# Mutating a minibinder against a GAF domain-containing protein

The target is a GAF domain-containing protein from Armatimonadota.

Target sequence: MVSPDTGSALLARIEDVIAATPGRDAAVLAALRLVAERLPHYRWVGVYLLDVGMLNLGPYVGEPTEHTLIPVGQGVCGTAVALKQNQVVSDVRTLDNYLACSALTRSEIVVLIRDPATGTILGQIDADGHEVGAFDASDEAFLEQVAARFAPLYTHGR

Starting binder sequence: NPDDFSEEIFKEAMEDLKALVKEYGDEMTDEQMLDILLFAYGDKLSDKSKDDFKEKMRELLNQ

Folding the sequences together gives this model.
């Protein structure tokens, strides 16, 4: 859960740190660190970038993962791209063949990063929680706003 | 005896399946496409209704 006041304050800090941090990946990482620091239910939070049917791991905060390259259609992340829909999973143990990177993960949220001009999917924000139901509609709404701040970074300097 | 999943979930899943077949039908197996639907809808389904859901979606693929 992310309250509107917490979300708004955090977004303002994210805008400031992106503006102050040279380099796309460094700016995104700095923003993700603010998310993880302020929202402790985000036990892992990162970005995957879509390139020719594959999601490539970008900046992240949390334990290392073996899932550095995820095909479209695989797992929660690949499902989000295949269906062109955000994914909010309250309990990952209800999913067969879940791409488990940690035995502690219980919930996951994936929010697409879209070019606002074209709607093209550029990538996604992916977050894991250690509690069932860690993410709800307030987290989805907050992460959509974070994704909107990341999108210009991935549409420029290609 | 009420369904374990709603008509709305079934209708949405049918539309998603059609879109998957159109875009990925040459690249994905039927089981891969069904697994995508279970990832998207699975936390809204009991274990029993997941089997029923998957079988109903498989029937649509075979048409």
């Amino acid at each position: 859960m992310v309250s509107p006041d917490t979300g708004s304050a955090l977004l303002a800090r994210i805008e400031d740190v992106i503006a102050a941090t040279p380099g796309r990946d460094a700016a995104v990482l700095a923003a993700l660190r603010l998310v993880a620091e302020r929202l402790p239910h985000y036990r892992w939070v990162g970005v995957y970038l879509l390139d020719v049917g594959m999601l490539n791991l970008g900046p992240y905060v949390g334990e290392p993962t073996e899932h550095t390259l995820i095909p479209v259609g695989q797992g929660v992340c690949g499902t989000a791209v295949a269906l062109k829909q955000n994914q909010v999973v309250s309990d990952v143990r209800t999913l067969d063949n879940y791409l488990a990177c940690s035995a502690l993960t219980r919930s996951e949220i994936v929010v697409l990063i879209r070019d606002p001009a074209t709607g093209t999917i550029l990538g996604q924000i992916d977050a894991d929680g250690h509690e069932v139901g860690a993410f709800d509609a307030s987290d989805e709404a907050f992460l959509e706003q974070v994704a909107a701040r990341f999108a210009p970074l991935y549409t420029h300097g290609r | 005896n009420p369904d374990d999943f709603s008509e709305e979930i079934f209708k949405e899943a049918m539309e998603d399946l059609k879109a998957l077949v159109k875009e990925y039908g040459d690249e994905m197996t039927d089981e891969q496409m069904l697994d995508i639907l279970l990832f998207a809808y699975g936390d809204k389904l009991s274990d029993k209704s997941k089997d029923d859901f998957k079988e109903k979606m498989r029937e649509l693929l075979n048409q």

All structures and binding effects described here, however plausible, are computed predictions rather than measurements.

## Design 1: F39E

Binder F39, in helix 2, changes from an aromatic residue to an acidic one. The starting binder has no reliable placement on the target, so F39 has no known partners. The design ranks lower than the start. It also lacks a dependable pose, leaving no contacts to explain the drop, and the start remains the parent sequence.

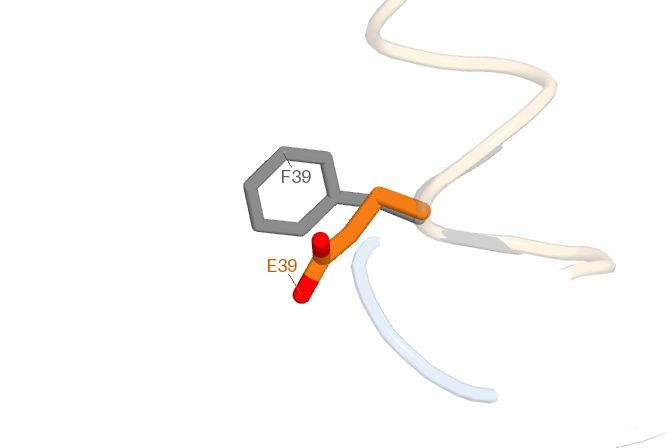
F39E in an overlay of both designs, with the old side chain gray and the new one orange; target residues, blue in these close-ups, are too distant to appear. The close-ups each come from a single predicted structure, whose polar contacts are dashed; some don't hold up in repeat predictions, and the text doesn't count them.

## Design 2: I36Q+L38Q+D43H

In binder helix 2, hydrophobic I36 and L38 become glutamines and acidic D43 becomes histidine. None has established target contacts. The combination is predicted to weaken binding and is discarded. Its placement stays uncertain, and the three effects cannot be separated.

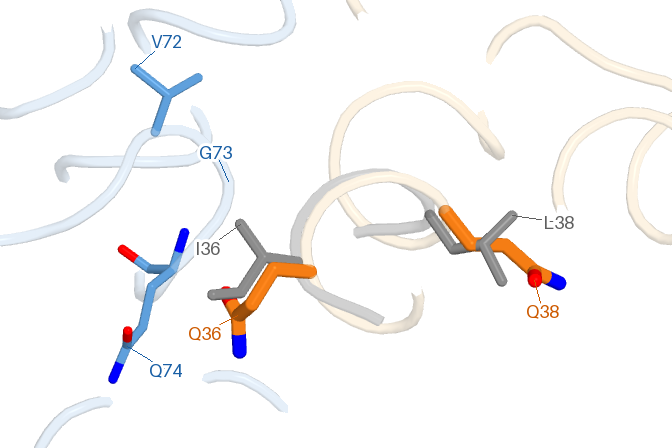
I36Q and L38Q in an overlay of both designs, with target V72, G73 and Q74.

## Design 3: E23Q+G42Q+K50Y

Each binder helix receives one mutation, removing the charges of E23 and K50 and giving G42 a side chain. Their original partners are unknown. This design is expected to be a weaker binder, so the parent sequence stands. No trustworthy complex emerges to show why.

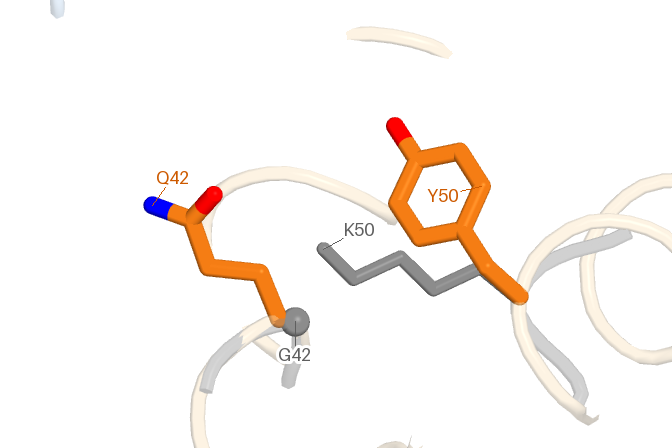
G42Q and K50Y in an overlay of both designs, with no target residue near enough to draw.

## Design 4: I36M+F39L+A40N

Binder I36 and F39 change shape but stay hydrophobic, while A40 turns polar. All lie in helix 2, without assignable contacts. Together the mutations are predicted to diminish binding and are dropped. The pose remains unresolved, and no single mutation can be blamed.

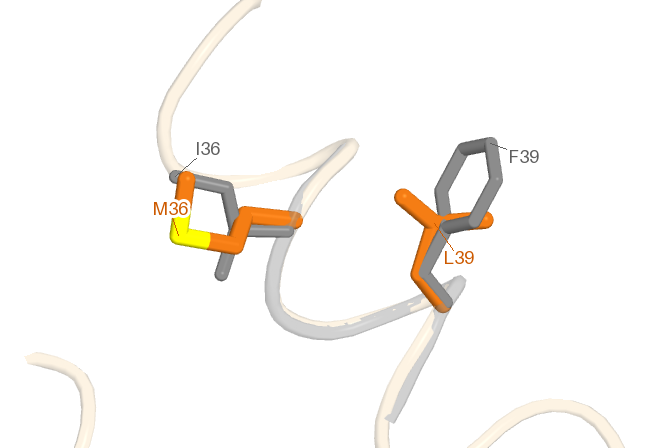
F39L and I36M in an overlay of both designs, with no target residue in range.

## Design 5: Y24H

Binder Y24, in helix 1, has no defined partner and trades its ring for a smaller, more polar one. Predicted binding is essentially unchanged. With neither version placed reliably, this says little about the position, and tyrosine stays.

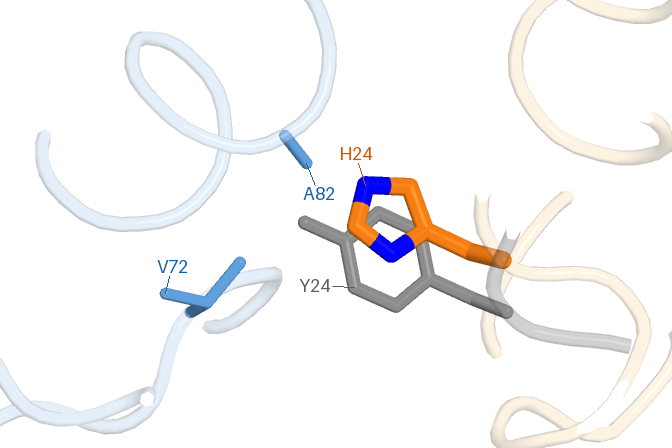
Y24H with target V72 and A82.

## Design 6: M28F+I36N+L38F

Phenylalanine replaces binder M28, in a loop, and L38, in helix 2, while nearby I36 becomes polar asparagine. Their contacts in the parent sequence are undetermined. The design ranks lower and is set aside. It too has no settled pose, and a group result cannot tell us whether each member is unfavorable.

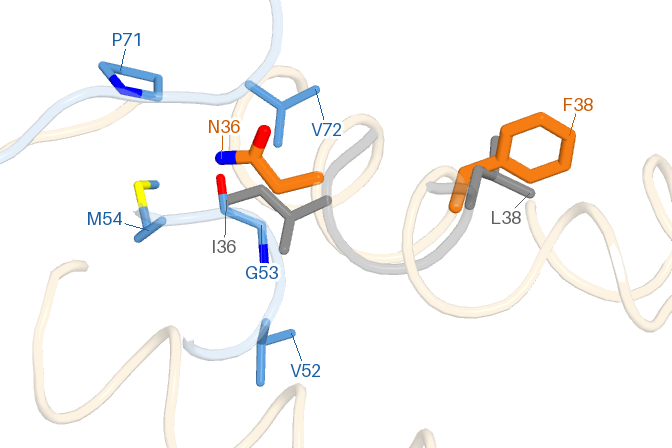
I36N and L38F in an overlay of both designs, with target V52, G53, M54, P71 and V72.

## Design 7: L20K+L38Y+A40I

Binder L20 in helix 1 gains a positive charge, and L38 and A40 in helix 2 grow bulkier. None has a known target partner. The set is predicted to weaken binding, so the start is kept. The modelled complex is too uncertain to supply a reason.

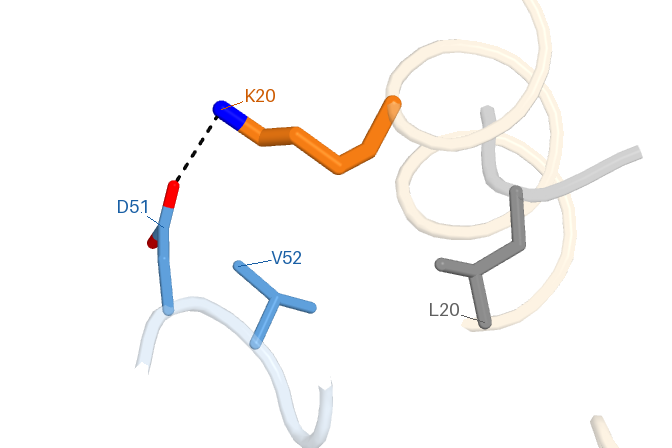
L20K in an overlay of both designs, with target D51 and V52.

## Design 8: L38M

Binder L38, in helix 2 and without established contacts, becomes methionine, which is also hydrophobic but unbranched. This design is expected to be a stronger binder and becomes the parent sequence.

There is now a credible pose, although M38 only grazes target L95. So light a contact hardly explains the gain. The flexible side chain may instead help the binder's helices settle into a suitable arrangement.

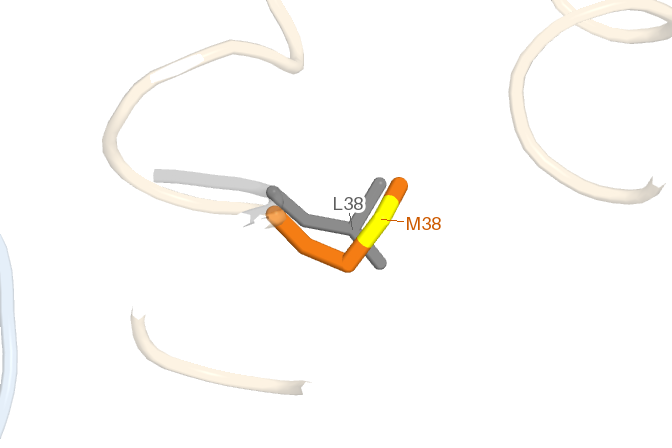
L38M, with no target residue close enough to draw.

## Design 9: E15K+A19S+F39M

Binder E15 and A19, in helix 1, have no lasting contact with the target. F39, in helix 2, rests against target G75, V76, T79, L95, N97 and Y98. Changing them to lysine, serine and methionine is predicted to boost binding, and all three mutations carry forward.

K15 and S19 still have no steady partners. M39 keeps G75, V76, T79 and L95 but gives up N97 and Y98. A pliable chain may suit this largely nonpolar patch better than a rigid ring, though this design alone cannot assign the credit.

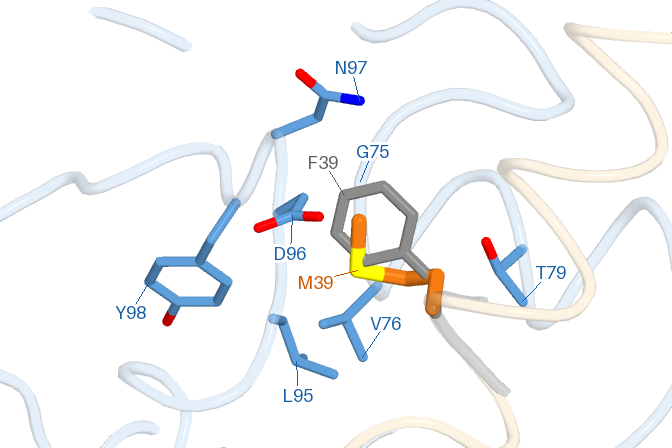
F39M with target G75, V76, T79, L95, D96, N97 and Y98.

## Design 10: I36T

Binder I36, in helix 2, lies against target G73, T79 and L83. Threonine keeps its branching but is smaller and carries a hydroxyl. The design ranks far lower and is rejected. The binder no longer has a reliable pose, suggesting that this patch needs the nonpolar bulk of isoleucine.

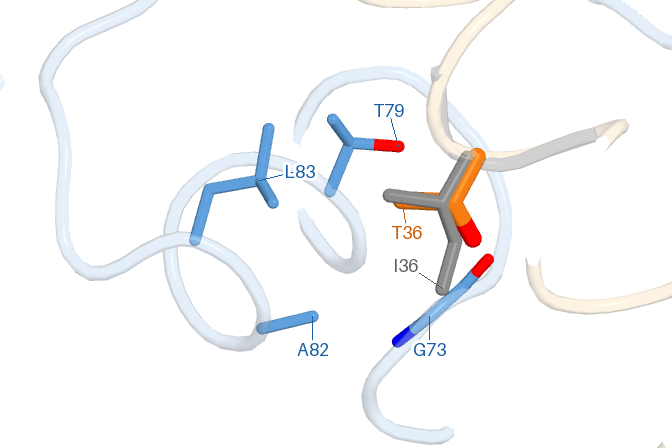
I36T in an overlay of both designs, with target G73, T79, A82 and L83.

## Design 11: E23M

Binder E23, in helix 1, forms a salt bridge with target K84. Replacing it with methionine is predicted to weaken binding greatly, so glutamate stays. The placement becomes uncertain. A neutral side chain cannot pair with the lysine's charge, and that pairing probably helps hold helix 1 in position.

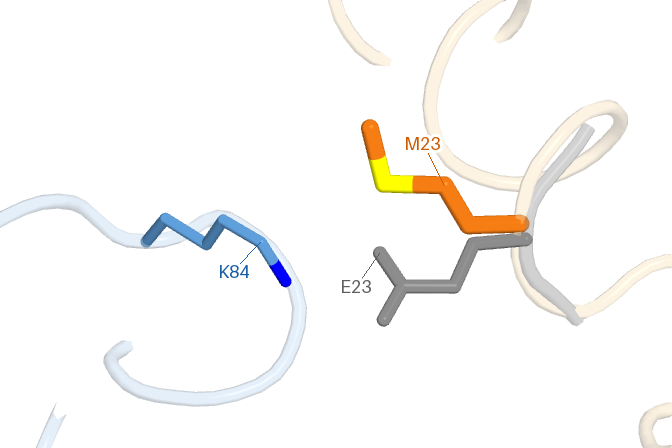
E23M in an overlay of both designs, with target K84.

## Design 12: M39E

Binder M39 covers target G75, V76, T79 and L95. Glutamate is similar in length but negatively charged. This design is expected to be a much weaker binder and is not kept. No dependable pose survives, plausibly because burying a carboxylate here strips away its water without offering a positive partner.

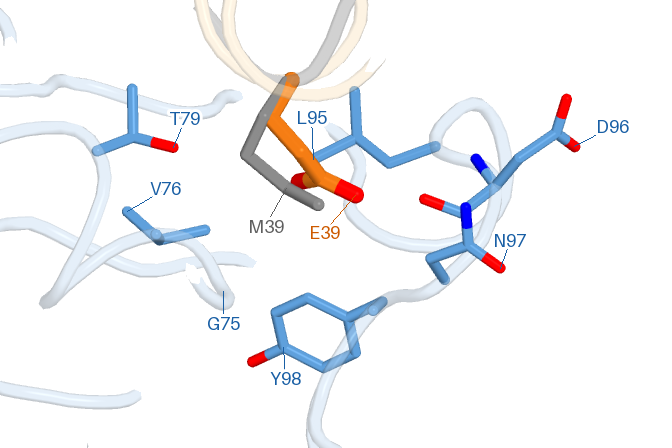
M39E in an overlay of both designs, with target G75, V76, T79, L95, D96, N97 and Y98.

## Design 13: M28F

Binder M28, in the loop after helix 1, touches target V72. Phenylalanine in its place is predicted to strengthen binding and joins the parent sequence.

F28 has the same partner, and its broad ring may cover the valine more fully. The mutation also appears in the lower-ranked design 6, with two other changes and a different parent sequence. Testing it alone reveals a predicted benefit that the group result does not show.

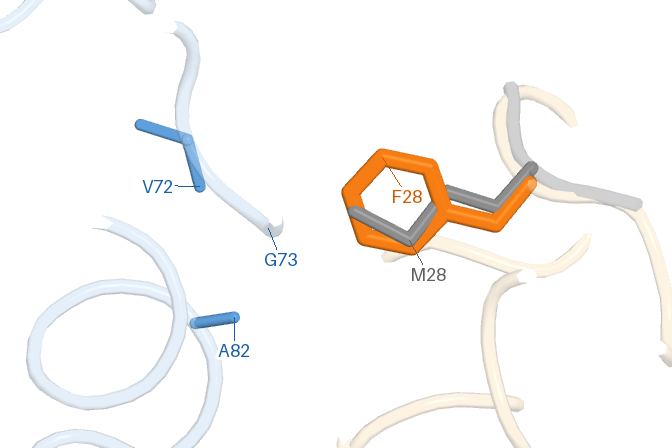
M28F with target V72, G73 and A82.

## Design 14: D43K

Binder D43, in helix 2, sits against target V89 and hydrogen-bonds to the backbone of S90. Lysine lengthens the side chain and reverses its charge. The design ranks lower, and aspartate is retained.

K43 merely brushes target Q87, V88, V89 and T94, and the hydrogen bond is gone. Aspartate probably accepts that bond from a backbone NH, a role lysine's amino group cannot fill.

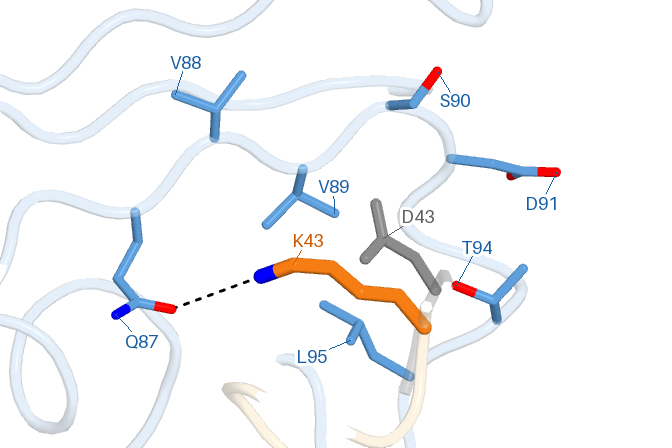
D43K with target Q87, V88, V89, S90, D91, T94 and L95.

## Design 15: I36Y+D43V+K50H

Binder I36 contacts target G73, T79, A82 and L83, while D43 meets V89 and bonds to the S90 backbone. Binder K50, in helix 3, hydrogen-bonds to the backbone of target T94. Mutating them to tyrosine, valine and histidine is predicted to diminish binding sharply, and the parent sequence is unchanged.

The complex loses its defined pose. Tyrosine may crowd its site, valine's side chain cannot hydrogen-bond, and histidine may fall short of T94, but their shares of the loss are unknown.

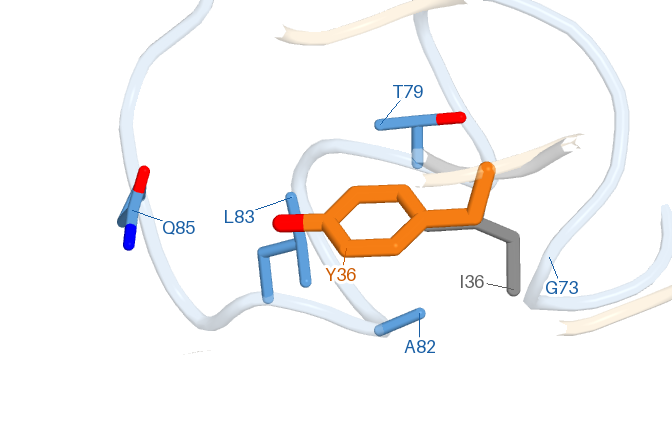
I36Y in an overlay of both designs, with target G73, T79, A82, L83 and Q85.

## Design 16: M39E

Glutamate again replaces binder M39, this time with F28 present. Here the methionine touches target G75, V76, T79, L95 and N97. The design ranks far lower and is discarded. As in design 12, no reliable placement remains, so the phenylalanine apparently cannot offset a charge in this patch.

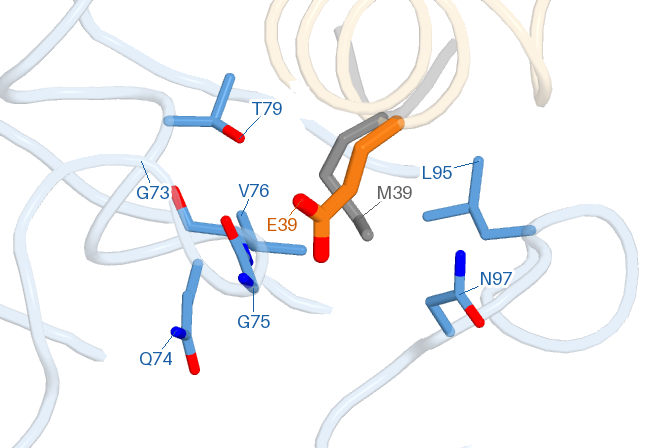
M39E in an overlay of both designs, with target G73, Q74, G75, V76, T79, L95 and N97.

## Design 17: D4G+M14K+D16N

Binder D4, in the opening loop, and M14, in helix 1, make no persistent target contacts. D16, also in helix 1, leans on target L83 and hydrogen-bonds to Q85. With glycine, lysine and asparagine at these positions, the design is expected to be a stronger binder and becomes the parent sequence.

N16 keeps both contacts, while G4 and K14 gain none, so the contacts do not explain the improvement. A neutral amide beside the leucine might help, as might the binder's less negative overall charge, but no mutation is tested alone.

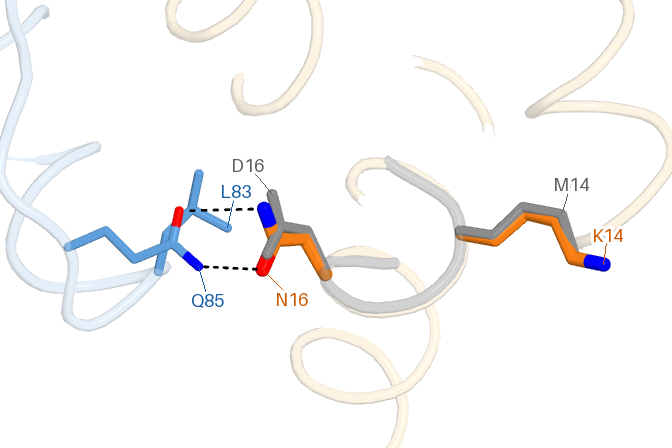
D16N and M14K with target L83 and Q85.

## Design 18: M39F

Binder M39, nestled against target G75, V76, T79 and L95, reverts to the original phenylalanine. The reversal is predicted to weaken binding, so methionine remains.

F39 keeps those partners and adds target N97 and Y98, but binder I36 loses its contact with target A82. The ring may shift helix 2 at its neighbor's expense. This supports a contribution from F39M in design 9 and shows that touching more residues need not mean fitting better.

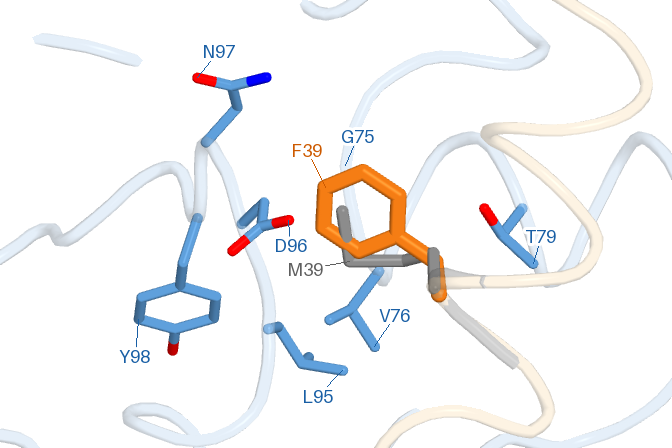
M39F with target G75, V76, T79, L95, D96, N97 and Y98.

## Design 19: L20M

Binder L20, in helix 1, presses against target A82 and L83. With methionine there, the design ranks lower, and leucine is kept.

M20 holds on to L83 but loses A82, while binder E12 gains a hydrogen bond to target Q85. Branched leucine probably fits the two nonpolar residues better, and the new bond appears insufficient to compensate.

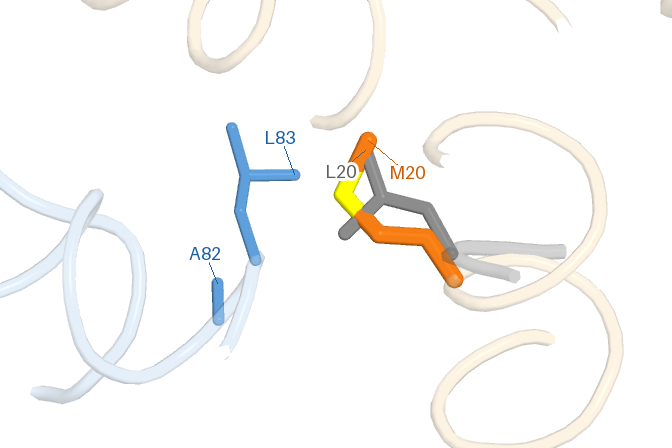
L20M with target A82 and L83.

## The resulting binder

Design 17 is the best overall. It carries D4G+M14K+E15K+D16N+A19S+M28F+L38M+F39M, has a confidently modelled interface and is expected to be a much stronger binder than the start.

Final binder sequence: NPDGFSEEIFKEAKKNLKSLVKEYGDEFTDEQMLDILMMAYGDKLSDKSKDDFKEKMRELLNQ

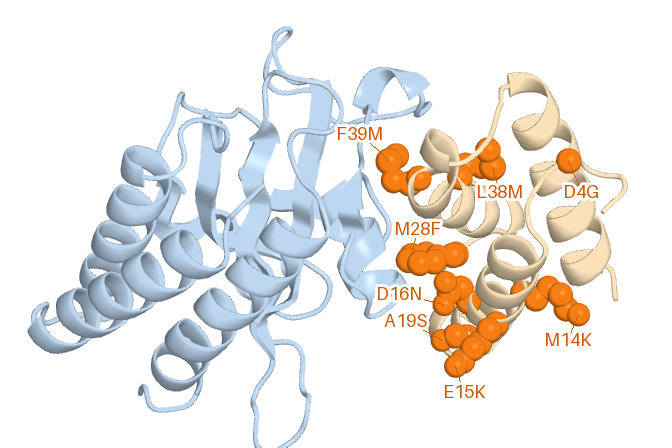
The whole final complex, with the target pale blue, the binder pale orange and side chains that differ from the start as orange spheres.

## What this target wants from a binder

The predictions favor a well-fitted hydrophobic center. Binder I36 supplies branched bulk against target G73, T79, A82 and L83, and flexible M39 covers G75, V76, T79 and L95. Binder L20 meets target A82 and L83, while aromatic F28 covers V72. Binder Y24 also contacts target V72 and A82, though its importance is unsettled. Methionine is preferred to leucine at binder position 38 despite little direct contact.

Around this center, the predictions favor matched polar groups: acidic binder E23 for target K84, and a short hydrogen-bond acceptor, D43, for the target's S90 backbone. Binder N16 bonds to target Q85 and binder K50 to the target's T94 backbone, but neither position is tested alone.

The predictions argue against a small polar residue at binder position 36, a negative charge or phenylalanine at 39, loss of the acid at 23, lysine at 43 and methionine at 20.